# Mutations in a minibinder against a RimJ/RimL-family N-acetyltransferase

A phenylalanine on one of the target's strands offers a binder two things at once: a backbone to pair with and an aromatic ring to pack around. The target is a RimJ/RimL-family protein N-acetyltransferase from Streptomycetaceae, and the binder has 74 residues. No binder here has been made or tested; all structures and binding effects are computed.

Target sequence: MTVVIVDGEPVVTGGEPAAPDGIDVLRPTDRDAVARLFAACSAETVRLRFWGGRREFPRDHLDALLAGPPAEHDAVVAHRGGRDQLVGIAGFAAGPDGRPGSGELGVLVVDAWQRQGVGTAMIGLLLARARARGVEQVVANVLPGRHGLLAALGRRLEPVRASFTGDGLTGVYKLAPTV

Starting binder: SLELEWPEIKEIGNAHLKETLRKYGVVSVSNFSLEDFEKVLLKFRPEAKKEEIKQVFGFIVALVKEGELVLQLN

In silico complex, binder last:
């Protein structure tokens, strides 16, 4: 299993996350809740998600997520303290080819809830839905400083390759086919 | 950009872990250095640029911390 020893601290993987109250599929009526979620995120969190400063959740992207269908755009949300009190959103967008074989992932979690398993829980549901549709690969893009997000994804999915630039990292992962 | 297939990432990472073991007697993230890693990576990809090397190093460290990269001995 683990053959790597960290001085004074074992390498720990896959601990049970702290849960939000629920993870649900994004609903068409969630637009305002998503806007509030975005507004609650720090500028750094927004920059890391969208690769630049944004004054609002990118409108065309949110429109697409709300409209679906899931084969083209799918999304799940995490909430706490009420269904409309969002702490995170995870999205899937089919690749430029429009083919069911691939798609791109994005995750946004409000700062106070980061690194508590919220992103992992949302990605779990989103990937289960994608696998049910026959998606074969997903792509994740992260800025420097978010290497851990790609590494964590490799625990759930089969890594294929990664691309590295001074500006960021891209990982390509396979989903296991439905038996 | 520098594109690495997963088996290549594992091979490069393992070479770095072996060098860390050789140099320090134990594989520990606290003993990982970018300088040591750069020498290892350049043997596999001599075309790699400094900024790319930094990103690959960061990813290798993250993989070790997540338990996805472990030292493989012959």
């Amino acid at each position: 299993m683990t053959v790597v020893i960290v001085d004074g601290e074992p390498v720990v993987t896959g601990g049970e996350p702290a849960a939000p109250d629920g993870i649900d599929v994004l609903r068409p009526t969630d637009r305002d809740a998503v806007a509030r979620l975005f507004a609650a995120c720090s500028a750094e969190t927004v920059r890391l998600r969208f690769w630049g400063g944004r004054r609002e959740f990118p409108r065309d992207h949110l429109d697409a997520l709300l409209a679906g269908p899931p084969a083209e755009h799918d999304a799940v949300v995490a909430h706490r303290g009420g269904r409309d009190q969002l702490v995170g959103i995870a999205g899937f967008a089919a690749g430029p080819d429009g083919r069911p074989g691939s798609g791109e992932l994005g995750v946004l979690v409000v700062d106070a809830w980061q690194r508590q398993g919220v992103g992992t829980a949302m990605i779990g549901l989103l990937l289960a839905r994608a696998r049910a549709r026959g998606v074969e690969q997903v792509v994740a893009n992260v800025l420097p400083g978010r290497h851990g997000l790609l590494a964590a994804l490799g625990r759930r999915l089969e890594p294929v390759r990664a691309s590295f630039t001074g500006d960021g990292l891209t990982g390509v992962y396979k989903l296991a086919p439905t038996v | 950009s520098l594109e690495l297939e997963w088996p290549e990432i594992k091979e490069i990472g393992n070479a770095h872990l072996k060098e860390t073991l050789r140099k320090y007697g134990v594989v520990s993230v606290s003993n990982f250095s970018l300088e040591d890693f750069e020498k290892v990576l350049l043997k596999f990809r001599p075309e790699a640029k400094k900024e790319e090397i930094k990103q690959v190093f960061g990813f290798i460290v993250a993989l070790v911390k997540e338990g996805e990269l472990v030292l493989q001995l012959n």

In the starting model, binder residues L2, L4 and W6 form backbone hydrogen bonds with target F164, A162 and V160, respectively. The binder's third helix places Q55, V56 and F59 against F164 and runs alongside the target helix bearing H147, L150 and A151. Salt bridges join binder E3 to target R161 and binder E66 to target R155. Each design is built from and compared with the reference, the best design so far.

## L2I/Q55N/V56F

The binder with L2I/Q55N/V56F is predicted to outbind the starting design. On the binder's first strand, I2 keeps its backbone bond to target F164 and adds packing against it. In the third helix, F56 replaces valine against the same residue. The shorter N55 gives up glutamine's packing on P144 and F164, keeps a backbone hydrogen bond to H147 and gains a bond to the T165 backbone. Better hydrophobic coverage of F164 may contribute, though no mutation is isolated. This design becomes the reference.

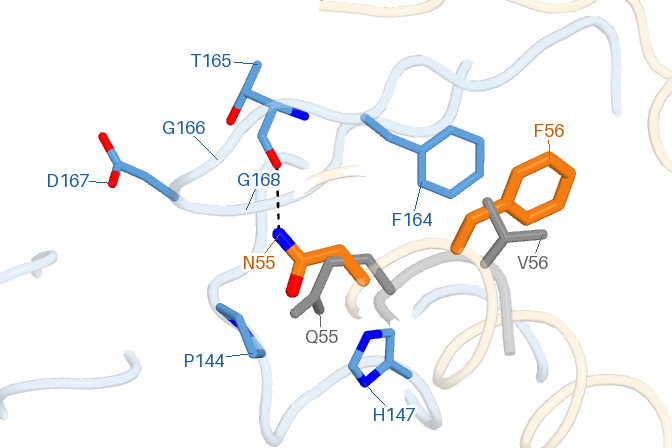
Q55N and V56F near target H147, F164 and T165, with old side chains gray, new ones orange and target residues blue. Only one of the repeated predictions is pictured each time, with dashes for its possible hydrogen bonds; the text counts only contacts that most of the models share.

## E3R/F56W/K65H

E3R/F56W/K65H is predicted to render the binder far less potent at binding than the reference. No reliable bound arrangement emerges, so explanations rest on the earlier contacts. R3 puts a positive charge where glutamate pairs with target R161, and W56 may be too bulky beside F164. Binder K65 has no persistent contact to lose.

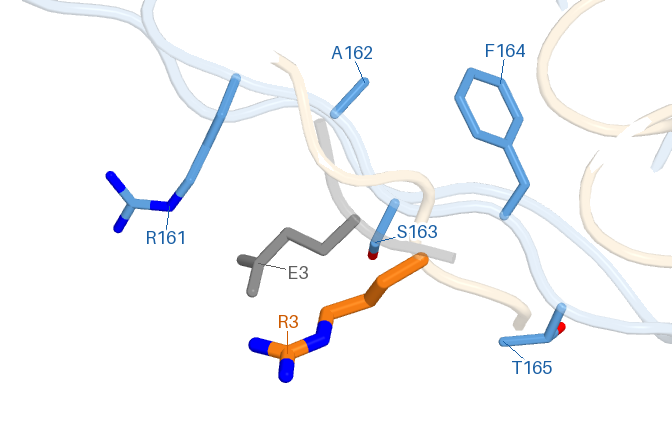
E3R overlaid on the reference pose, near target R161 and S163.

## E3Y/V29R/V64L

Set against the reference, the E3Y/V29R/V64L variant has far inferior computed binding. Its position on the target is uncertain. Tyrosine cannot reproduce the salt bridge from E3 to target R161, which may matter. Binder V29, in a loop, and V64, in the third helix, make no steady contacts in the reference, leaving their part unexplained.

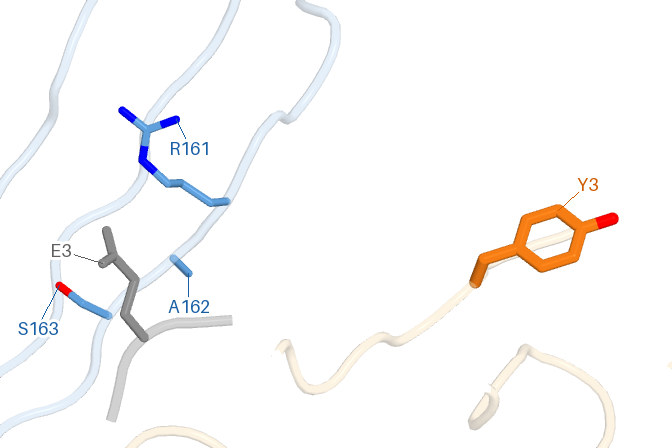
E3Y overlaid on the reference pose, beside target R161, A162 and S163.

## E5R/F59W

The double mutation E5R/F59W greatly weakens predicted binding. The model yields no dependable complex. In the reference, binder F59 sits among target L150, F164 and L169, a hydrophobic pocket that tryptophan may overfill. Binder E5 lies against target R161, where arginine could be repelled.

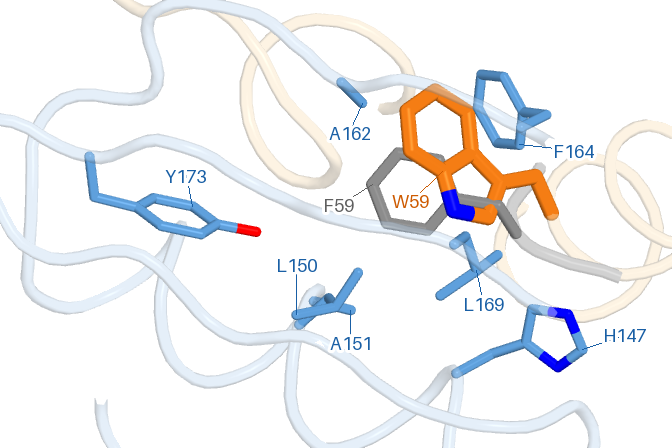
F59W overlaid on the reference pose, among target L150, F164 and L169.

## W6K/N55F/L63Y

W6K/N55F/L63Y renders the binder much less potent in predicted binding. Its new contacts cannot be assigned. K6 removes the ring that rests on target P159 and V160, F55 lacks the amide that bonds to the T165 backbone, and Y63 brings a polar hydroxyl toward A151. Any of these could contribute.

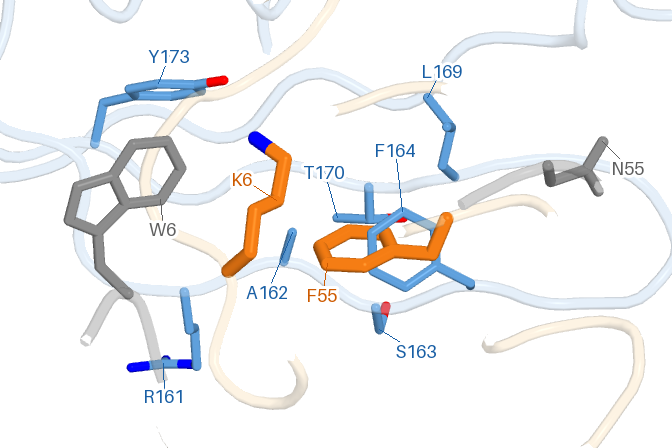
N55F and W6K overlaid on the reference pose, with target R161, F164 and L169.

## E3V/N55L/F59R

The binder with E3V/N55L/F59R is expected to underperform the reference by a wide margin. It finds no well-defined placement. R59 would bury a charge among target L150, F164 and L169, while V3 and L55 remove the polar groups that engage R161 and T165.

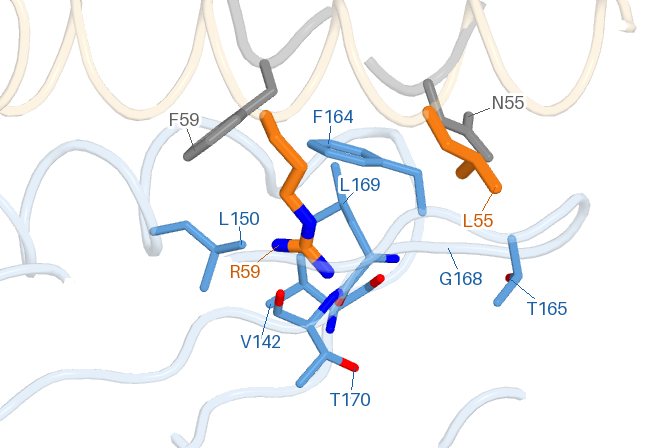
F59R and N55L overlaid on the reference pose, near target L150, F164 and T165.

## I9D/E52L/E66D

I9D/E52L/E66D may leave the binder far less potent than the reference, according to the prediction. The bound geometry is unresolved. In the first helix, D9 introduces charge where isoleucine touches target A162. L52 replaces a glutamate lying against F164 and T165, and D66 may be too short to reach A151 and R155.

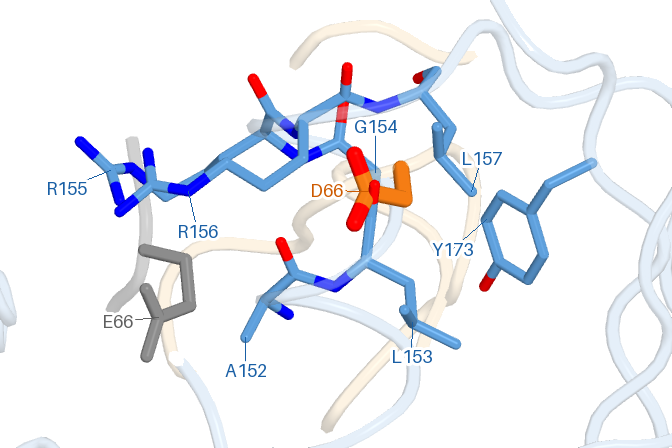
E66D overlaid on the reference pose, near target A152 and R155.

## E5W/I9Y/E68K

When E5W/I9Y/E68K is compared with the reference, its modelled binding is greatly inferior. No convincing complex forms. The large rings of W5 and Y9 could crowd the target strand at R161 and A162, and K68, in a binder loop, brings a like charge toward target R155.

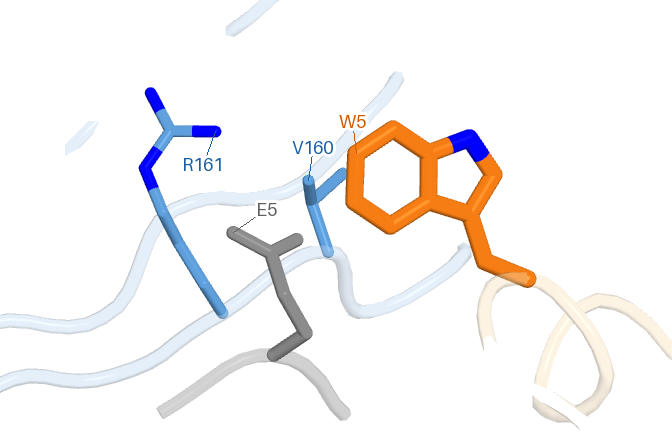
E5W overlaid on the reference pose, beside target V160 and R161.

## L4M/E5K/F59I

The triple mutation L4M/E5K/F59I sharply weakens computed binding. The interface cannot be modelled with confidence. I59 may underfill the pocket that phenylalanine occupies, K5 may repel target R161, and M4 alters a side chain resting against F164.

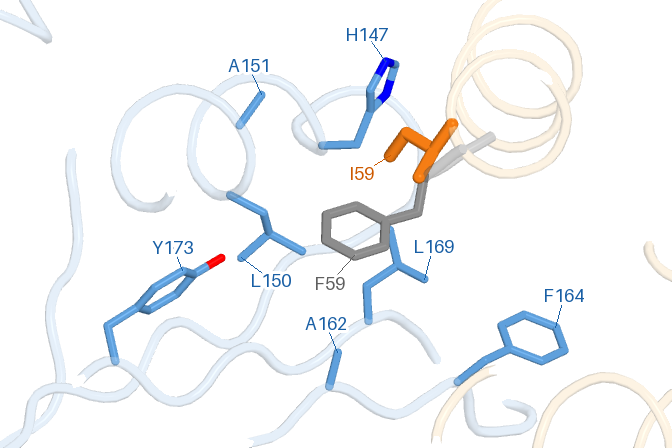
F59I among target L150, F164 and L169.

## E51Y/E52S/E66D

E51Y/E52S/E66D is predicted to make the binder far less potent. Its docking is uncertain. In the reference, binder E51 touches target G166 and E52 meets F164 and T165, so this end of the third helix may lose its fit. E66D appears in a second poor design, but again with other mutations.

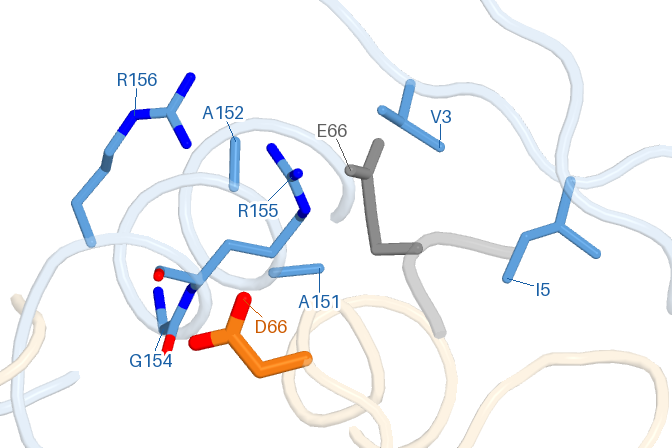
E66D overlaid on the reference pose, near target A151, G154 and R155.

## G58L/E68L

The binder with G58L/E68L outbinds the reference in the prediction. Where glycine only grazes target H147, L58 packs against both P144 and H147; leucine also generally suits a helix better. L68 stays on G154 but gives up glutamate's packing and hydrogen bond with R155. Elsewhere, binder N55, F59 and E66 gain contacts with target L169, A151 and A152, respectively, while N55 and A62 release H147. Filling the space beside P144 plausibly outweighs these losses. Both mutations are carried forward.

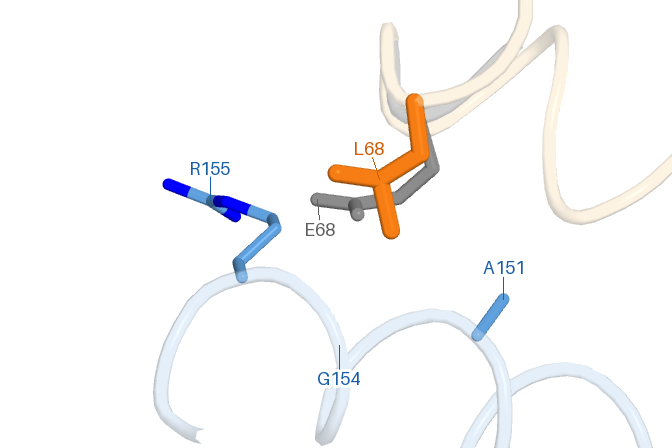
E68L beside target A151, G154 and R155.

## S1M/L58Y

S1M/L58Y is expected to render the binder less potent than the new reference. At the N terminus, M1 adds target S163 to the existing T165 contact. Y58 keeps H147 but loses P144, and binder A62 returns to H147. The added contacts apparently do not compensate for a poorer fit at position 58.

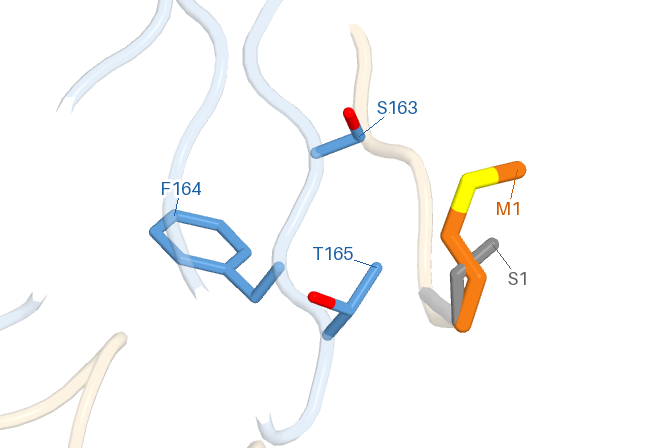
S1M beside target S163, F164 and T165.

## S1M/L4V/E66Q

Against the reference, the S1M/L4V/E66Q variant shows far inferior predicted binding. It has no trustworthy bound structure. Neutral Q66 cannot keep the salt bridge that E66 makes with target R155, and the shorter V4 may fall short of F164. The effect of S1M remains unseparated.

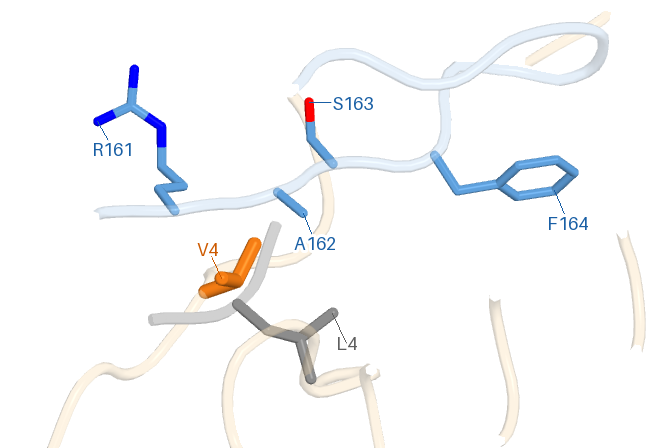
L4V beside target A162 and F164.

## F56L/L58Q/F59Y

The third-helix mutations F56L/L58Q/F59Y greatly weaken modelled binding. L56 still touches target F164, but Q58 loses P144, and Y59 loses A151 and L169 while keeping L150 and F164. Binder N55 picks up P144; meanwhile I2 and L4 stop packing against F164, and S1 leaves T165. A hydroxyl in the nonpolar pocket may shift the helix and loosen the neighbouring strand. The reference stands.

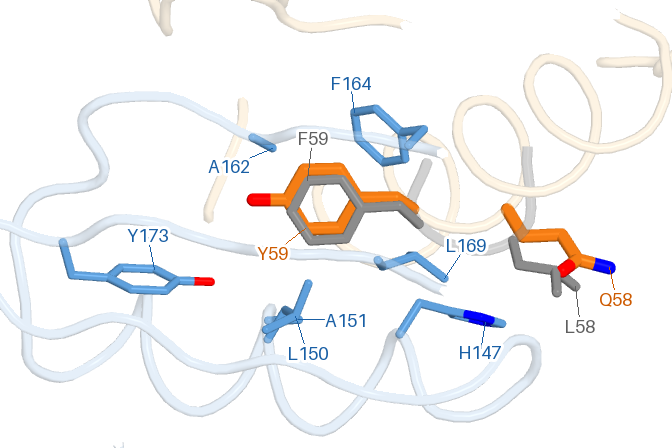
F59Y and L58Q near target H147, L150, F164 and L169.

## K10L/L63F/L73E

K10L/L63F/L73E renders the binder more potent in predicted binding. F63 spans target L150 and A151, where leucine reaches only A151. Binder F59 trades A151 for A162 and L68 gains A151, while I2 and E3 lose their packing on F164 and R161. Wider coverage of the target helix is a plausible cause. Positions 10 and 73 have no steady target contact before or after, although they could act through the fold. All three mutations are kept.

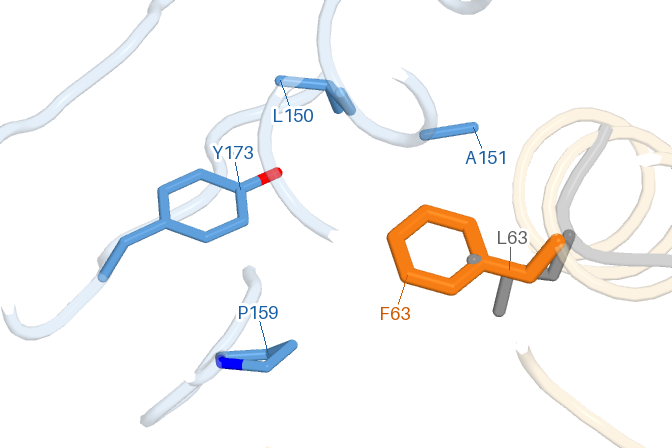
L63F near target L150, A151, P159 and Y173.

## L2I/K10L/Q55N/V56F/G58L/L63F/E68L/L73E

The best design combines these mutations. Its predicted binding is far better than that of the start, and its interface is modelled with confidence.

Final binder: SIELEWPEILEIGNAHLKETLRKYGVVSVSNFSLEDFEKVLLKFRPEAKKEEIKNFFLFIVAFVKEGLLVLQEN

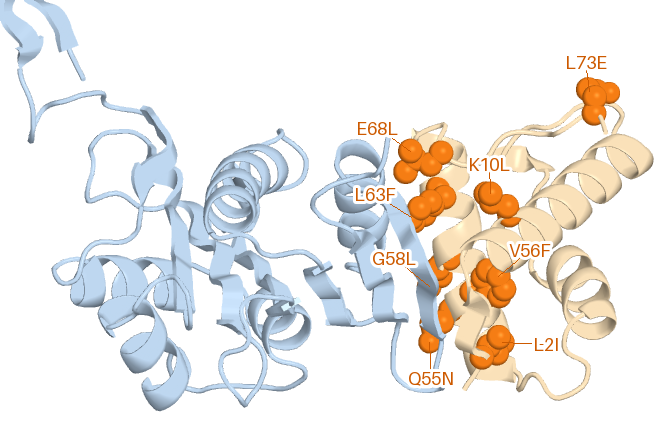
The whole final complex, with the target pale blue, the binder pale orange and side chains that differ from the start as orange spheres.

Because every design changes several residues, preferences at single positions are inferences. The predictions favor backbone pairing of binder positions 2, 4 and 6 with target F164, A162 and V160, supported by nonpolar W6 and I9. In the third helix, they favor F56 against F164, F59 in the pocket of L150, F164 and L169, L58 against P144 and H147, and F63 over L150 and A151. Around this core, they favor a short amide at 55 for the T165 backbone, glutamate at 66 for R155 and glutamates at 3 and 5 near R161, although the E3 salt bridge is absent from the final model. Leucine is accommodated at 68.

The predictions disfavor designs that bring positive charge toward target R161 or R155, shorten or neutralize binder E66, put a polar side chain at 58, or exchange F59 for a larger, smaller or more polar residue.